# Designing a minibinder for ZapA

The target is the cell division protein ZapA from Christensenella.

Target sequence: MEKTKTVVSIGGKEYTICGTDSAEYIHRVALHVNKKLTELKKANPDLNNIQLAMLTSLNIADEYMKTSDELAAAKKELERTQKEVERLEKGAGTTNRTTPFNKR

Starting binder: SSDDEDDRLFREALRRLREMGIEEEELEALERMFEEVKRAGDDDEDAQDRFQDAALKMVIKKMIEMRRKQ

Computed backbone of the complex, before any changes:
């Protein structure tokens, strides 16, 4: 993938983001960051731009940690479910293979 | 004071950005910009703009990278 430059707007300022990801995805990320920043400013109108940038960064980092924890939990649940399916299939195969259907 | 609050907030932000996987070289650059803002005071809008730009770009770039690690 070749590198591209995508211009996005956050807090009324333009930022140029260089990378190999699609412009569509970069705009989606920028919209999310702008939403967080706008919500913080609305809830705390007295924040200066430095405080706003720091708090936006904190909120995004906290969201990342929460999402990472949720992903890990979902992967663990998937593993448990897969093992239970294997157990049930093994039990069902044993029962079906050795019981009335074999007598036909 | 307000300066003490900004210092505490910045140190917490650095800690969280480090946990998020931001490289130490980038965090050190951001720290140098924060110290420049503190030294310059409220009158240096250029220093404040540089800090805000660096912090937001750092976070945006990291969010993009996190998708690739999924």
């Amino acid at each position: 993938m070749e590198k591209t430059k995508t211009v996005v707007s956050i807090g009324g300022k333009e930022y140029t983001i260089c990378g190999t990801d699609s412009a569509e995805y970069i705009h989606r990320v920028a919209l999310h960051v702008n939403k967080k920043l706008t919500e913080l400013k609305k809830a705390n109108p007295d924040l200066n731009n430095i405080q706003l940038a720091m708090l936006t960064s904190l909120n995004i980092a906290d969201e990342y940690m929460k999402t990472s924890d949720e992903l890990a939990a979902a992967k663990k649940e998937l593993e448990r479910t897969q093992k239970e399916v294997e157990r049930l299939e093994k039990g069902a195969g044993t029962t079906n293979r050795t019981t009335p259907f074999n007598k036909r | 004071s307000s300066d003490d609050e900004d210092d505490r907030l910045f140190r917490e932000a650095l800690r969280r950005l480090r946990e998020m996987g931001i490289e130490e070289e980038e965090l050190e650059a951001l720290e140098r910009m924060f110290e420049e803002v503190k030294r310059a005071g409220d009158d240096d809008e250029d220093a404040q703009d540089r800090f805000q730009d660096a912090a937001l770009k750092m976070v945006i770039k990291k969010m993009i990278e996190m998708r690739r690690k999924q």

All structures and binding outcomes here are computed predictions, and none has been tested by experiment.

## Trial 1: Ala13Met, Glu19Arg, Gln70Glu

In the starting binder, our first reference, Ala13 rests against target Leu58, Glu19 grazes target Met65, and Gln70 has no lasting contact. Does the variant hold the target more tightly?

Prediction: Seemingly yes, and it becomes the reference. Met13 reaches target Met54 and Ser57, while Arg19 and Glu70 stay clear. The longer nonpolar side chain probably fills space that alanine leaves empty, though no change is tested alone.

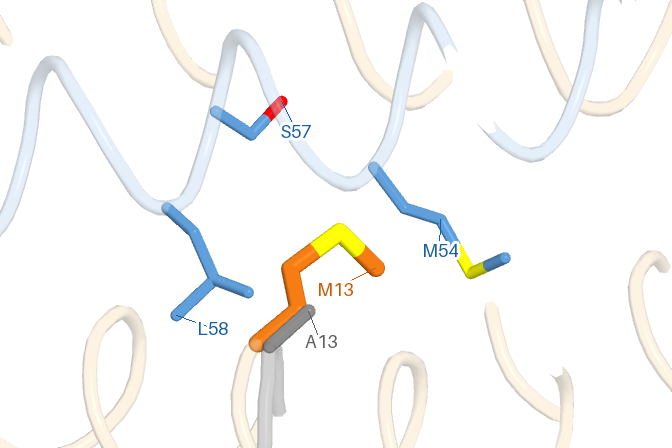
Ala13Met beside target Met54, Ser57 and Leu58, with the old side chain gray, the new one orange and target residues blue. The close-ups each come from a single predicted structure, whose polar contacts are dashed; only those that persist from model to model count as bonds in the text.

## Trial 2: Phe10Leu, Ile64Val

Binder Phe10 touches target Met54, and Ile64 sits among target Asp21, Tyr25, Ile26 and Val29. Do these changes improve binding?

Prediction: No, they are roughly neutral, so the reference stays. Leu10 still meets Met54, and Val64 lets go of Ile26. These modest nonpolar trims appear tolerable.

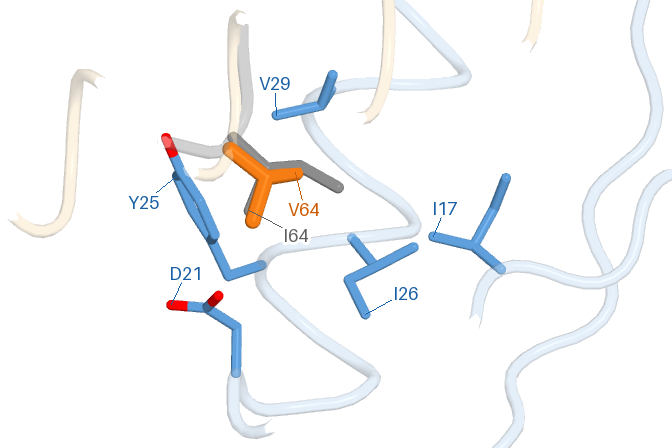
Ile64Val with target Ile17, Asp21, Tyr25, Ile26 and Val29.

## Trial 3: Leu9Phe, Val37Ile, Asp53Leu

Binder Leu9 touches target Met54 and Leu55, and Val37 meets target Ile50. Asp53 forms a salt bridge with target Lys13 and a hydrogen bond with target Tyr15. Would the variant outcompete the reference?

Prediction: No, it would plausibly lose by a wide margin. Phe9 adds target Leu58 and Ile37 keeps Ile50, but Leu53 can form neither polar bond. That loss likely outweighs the extra packing.

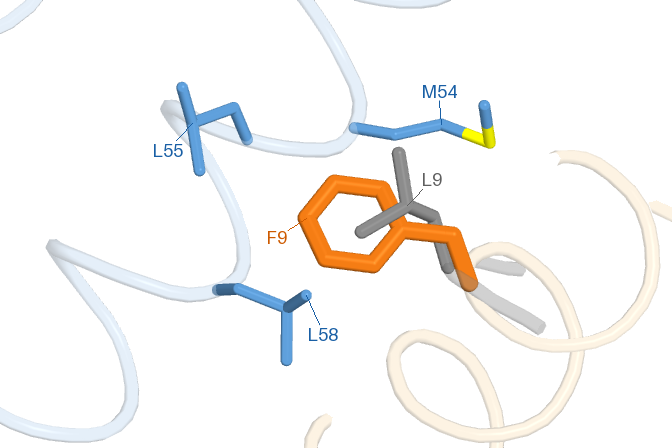
Leu9Phe with target Met54, Leu55 and Leu58.

## Trial 4: Gln52Leu, Lys57Leu, Ile64Met

Binder Gln52 lies against target Asn49 and Ala53, Lys57 against target Tyr15, and Ile64 beside target Tyr25 and its neighbors. Are these changes harmful or helpful?

Prediction: Harmful, apparently. Both leucines keep the old partners. Met64 gains target Ile17 but loses Asp21, Val29 and a backbone hydrogen bond to Tyr25. Binder Asp49 also loses its salt bridge to target Lys13, so weakened polar pairing may contribute.

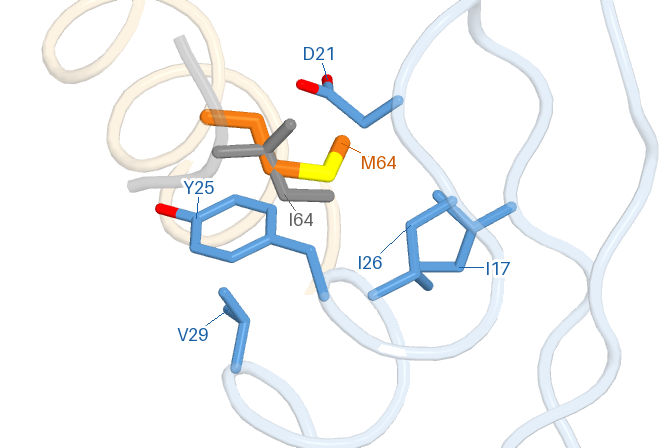
Ile64Met with target Ile17, Asp21, Tyr25, Ile26 and Val29.

## Trial 5: Gln52Asn, Met63Val

Binder Gln52 touches target Asn49 and Ala53, while Met63 spans target Val29, His32 and Ile60. How does the variant stack up against the reference?

Prediction: Roughly level, and it is not kept. Asn52 hydrogen-bonds to the backbone of Asn49. Val63 retains only Val29 but adds a backbone hydrogen bond to target Tyr25. The new bonds may offset the lost packing.

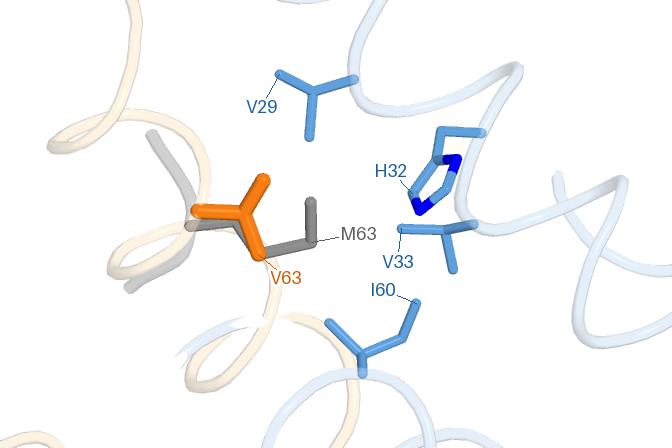
Met63Val with target Val29, His32, Val33 and Ile60.

## Trial 6: Phe10Val, Lys57Phe, Glu70Arg

Binder Phe10 touches target Met54, Lys57 touches target Tyr15, and Glu70 has no stable partner. What is the effect on binding?

Prediction: Strongly unfavorable. Val10 still reaches Met54, Phe57 adds target Ile17, and Arg70 stays free. Binder Phe34 loses Met54, hinting at looser packing there, but the contacts hardly explain so large a drop.

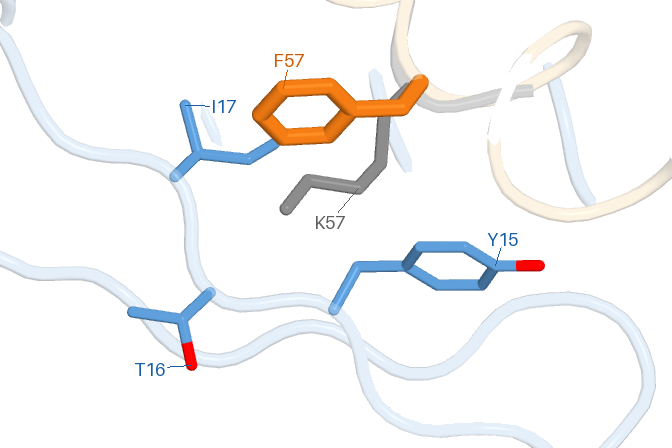
Lys57Phe with target Tyr15, Thr16 and Ile17.

## Trial 7: Met13Leu, Gln52Leu

Binder Met13 lies against target Met54 and Ser57, and Gln52 against target Asn49 and Ala53. Does the variant grip more tightly?

Prediction: Seemingly not; its grip loosens greatly. Both leucines keep those partners, and Leu13 adds target Leu58. Branched leucine may fit less well than flexible methionine, but Gln52Leu also appeared in an earlier setback and could be responsible.

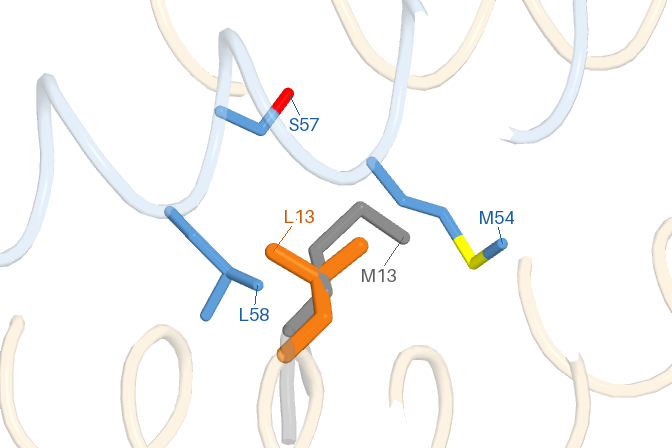
Met13Leu with target Met54, Ser57 and Leu58.

## Trial 8: Leu9Arg, Arg68Asn

Binder Leu9 touches target Met54 and Leu55, and Arg68 forms a salt bridge with target Asp21. Do these changes improve binding?

Prediction: No, they make it worse. Arg9 brings a charge to the same nonpolar patch, and Asn68 replaces the salt bridge with a hydrogen bond. Either could be costly.

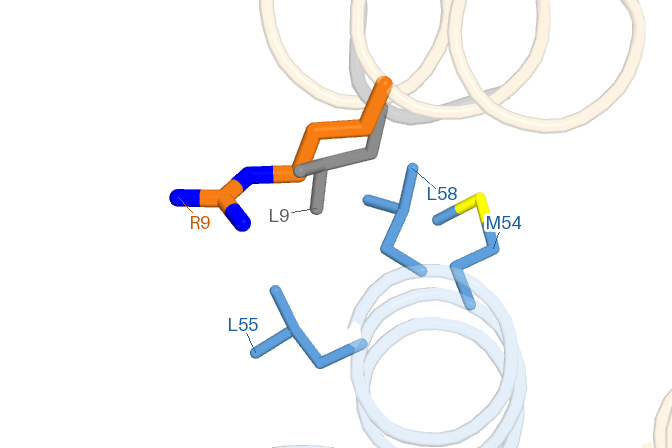
Leu9Arg with target Met54, Leu55 and Leu58.

## Trial 9: Phe51Leu, Leu56Val, Arg67Trp

Binder Phe51 covers target Ile50 and Met54, Leu56 meets target Leu37, Ala53 and Thr56, and Arg67 lies along target Tyr25. Would the variant outcompete the reference?

Prediction: No, it would plausibly lose. Leu51 gives up Met54, and Val56 shifts to target Ile10 and Tyr15. Trp67 adds target Val29 and His32, which probably cannot make up for the shrunken side chains mid-interface.

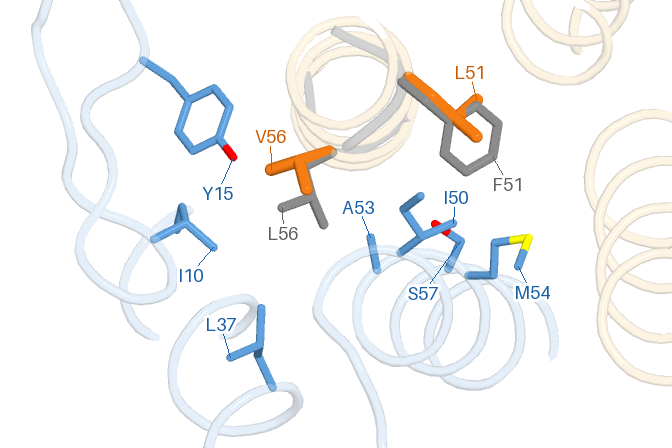
Leu56Val and Phe51Leu with target Ile10, Tyr15, Leu37, Ile50, Ala53, Met54 and Ser57.

## Trial 10: Phe10Met, Phe34Tyr, Leu56Glu

Binder Phe10 and Phe34 both touch target Met54, while Leu56 nestles against target Leu37, Ala53 and Thr56. Are these changes harmful or helpful?

Prediction: Very harmful, apparently. Met10 keeps Met54, Tyr34 loses steady contact, and Glu56 only brushes its surroundings. Placing a carboxylate in this largely nonpolar pocket is a likely cause.

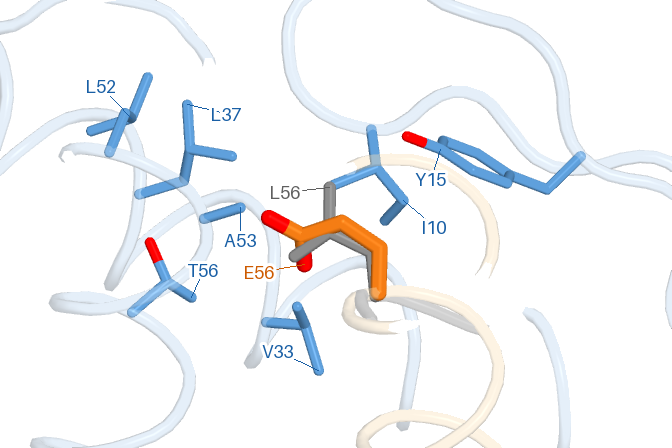
Leu56Glu with target Ile10, Tyr15, Val33, Leu37, Leu52, Ala53 and Thr56.

## Trial 11: Ala55Leu, Ile60Leu

Binder Ala55 only grazes target Ser57, and Ile60 touches target Ile10, Ile17 and Val33. How does the variant stack up against the reference?

Prediction: Ahead of it, making this the new reference. Leu55 reaches target Ala53, Met54 and Ser57. Leu60 keeps Ile17 and trades its other partners for target Val29 and Ala30. Filling the gap beside position 55 plausibly helps, though either change could contribute.

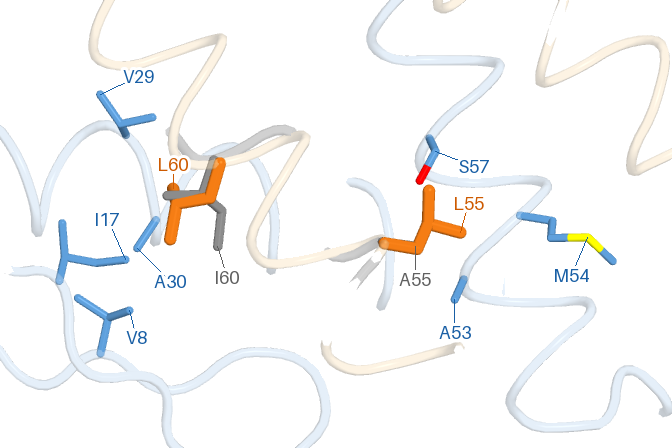
Ile60Leu and Ala55Leu with target Val8, Ile17, Val29, Ala30, Ala53, Met54 and Ser57.

## Trial 12: Asp6Tyr, Glu12Trp, Val59Gly

Binder Asp6 hydrogen-bonds to target Gln51, Glu12 skims target Leu58, and Val59 touches target Ser57 and Ile60. What is the effect on binding?

Prediction: Unfavorable; binding suffers. Tyr6 leans on target Ile50 and Gln51 without the hydrogen bond, and Trp12 settles on Leu58. Gly59 loses nearly all contact, probably leaving a cavity and destabilizing its helix.

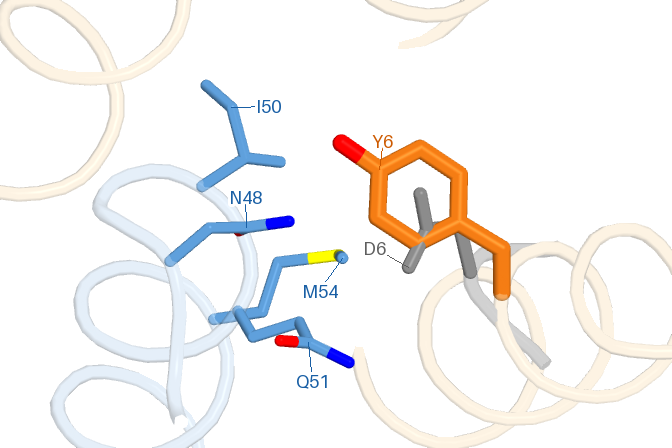
Asp6Tyr with target Asn48, Ile50, Gln51 and Met54.

## Trial 13: Leu9Pro, Arg16Gln, Leu17Phe

Binder Leu9 touches target Met54, Arg16 crosses target Leu58 and forms a salt bridge with Asp62, and Leu17 skims target Ser57 and Ala61. Does the variant hold on more tightly?

Prediction: Seemingly not; its grip loosens. Phe17 rests on Ser57, but Gln16 loses the salt bridge and Pro9 leaves Met54. Proline may also distort the first helix, where binder Asp6 loses its hydrogen bond.

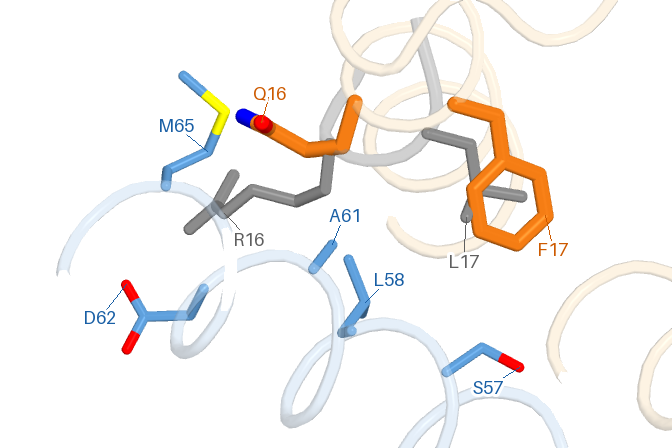
Arg16Gln and Leu17Phe with target Ser57, Leu58, Ala61, Asp62 and Met65.

## Trial 14: Ile64Tyr, Met66Val

Binder Ile64 sits among target Asp21, Tyr25, Ile26 and Val29, and Met66 touches target Tyr64. Do these changes improve binding?

Prediction: No, they make it much worse. Val66 keeps its partner. The binder's new Tyr64 hydrogen-bonds to the backbone of Asp21 but loses Val29, and the backbone bonds from positions 64 and 68 to Tyr25 disappear. The ring may be too bulky here.

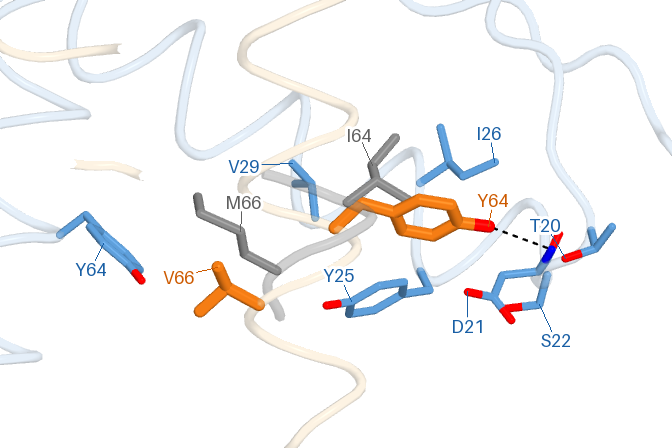
Ile64Tyr and Met66Val with target Thr20, Asp21, Ser22, Tyr25, Ile26, Val29 and Tyr64.

## Trial 15: Lys61Gln, Glu70Gln

Binder Lys61 grazes target Ile17, and Glu70 brushes target Tyr64 and Leu71. Would the variant outcompete the reference?

Prediction: Plausibly not; they look evenly matched, so the reference stays. Gln61 remains marginal and Gln70 rests on Leu71. Both positions seem too peripheral for these swaps to matter.

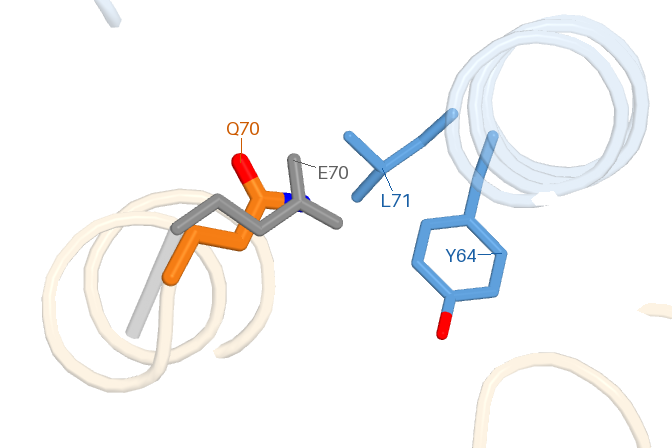
Glu70Gln with target Tyr64 and Leu71.

## Trial 16: Asp6Asn, Glu23Ser, Met66Ala

Binder Asp6 hydrogen-bonds to target Gln51, Glu23 lies in a loop without steady contact, and Met66 touches target Tyr64. Are these changes harmful or helpful?

Prediction: Neither, apparently, and they are not kept. Asn6 preserves the hydrogen bond, Ser23 stays free, and Ala66 still meets Tyr64. Neither the charge at 6 nor the length at 66 seems essential.

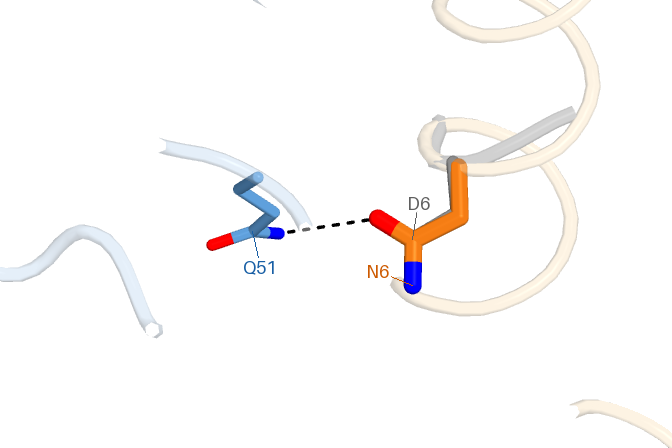
Asp6Asn with target Gln51.

## The final design

The best design comes from trial 11. It carries Ala13Met, Glu19Arg, Ala55Leu, Ile60Leu and Gln70Glu, and is predicted to bind far better than the start.

Final sequence: SSDDEDDRLFREMLRRLRRMGIEEEELEALERMFEEVKRAGDDDEDAQDRFQDALLKMVLKKMIEMRRKE

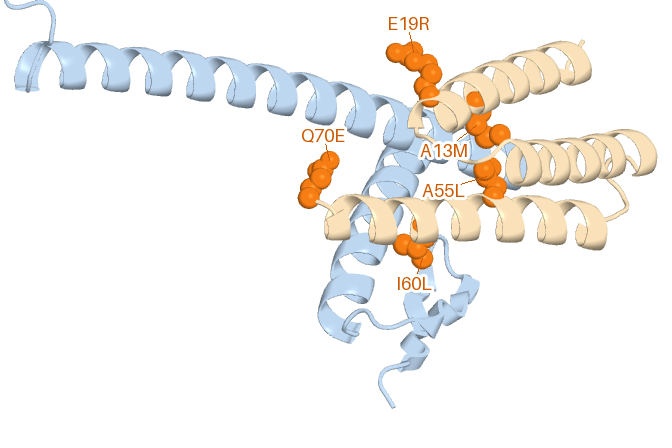
The final complex, with the target pale blue, the binder pale orange and side chains that differ from the start as orange spheres.

## What this target wants

Since changes came in groups, preferences at individual positions are inferences. The predictions favor a well-filled nonpolar center. Binder Leu9, Phe10, Met13, Phe34, Phe51 and Leu55 surround target Met54, while Leu56, Val59 and Leu60 continue the packing toward target Ile17, Val29 and Ile60. Both predicted gains include replacing an alanine near target Met54 and Ser57 with a larger nonpolar residue. Beside target Tyr25, binder position 64 suits compact isoleucine or valine.

Around that center, the predictions favor matched polar groups: binder Asp49 and Asp53 for target Lys13, Arg16 for target Asp62, Arg68 for target Asp21, and Asp or Asn at 6 for target Gln51. Binder positions 52 and 57 seem best left polar.

The predictions argue against charges at binder positions 9 and 56, shrinking 51, 56 or 59, proline or glycine within the contacting helices, a bulky ring at 64, and trading salt bridges for extra nonpolar contact.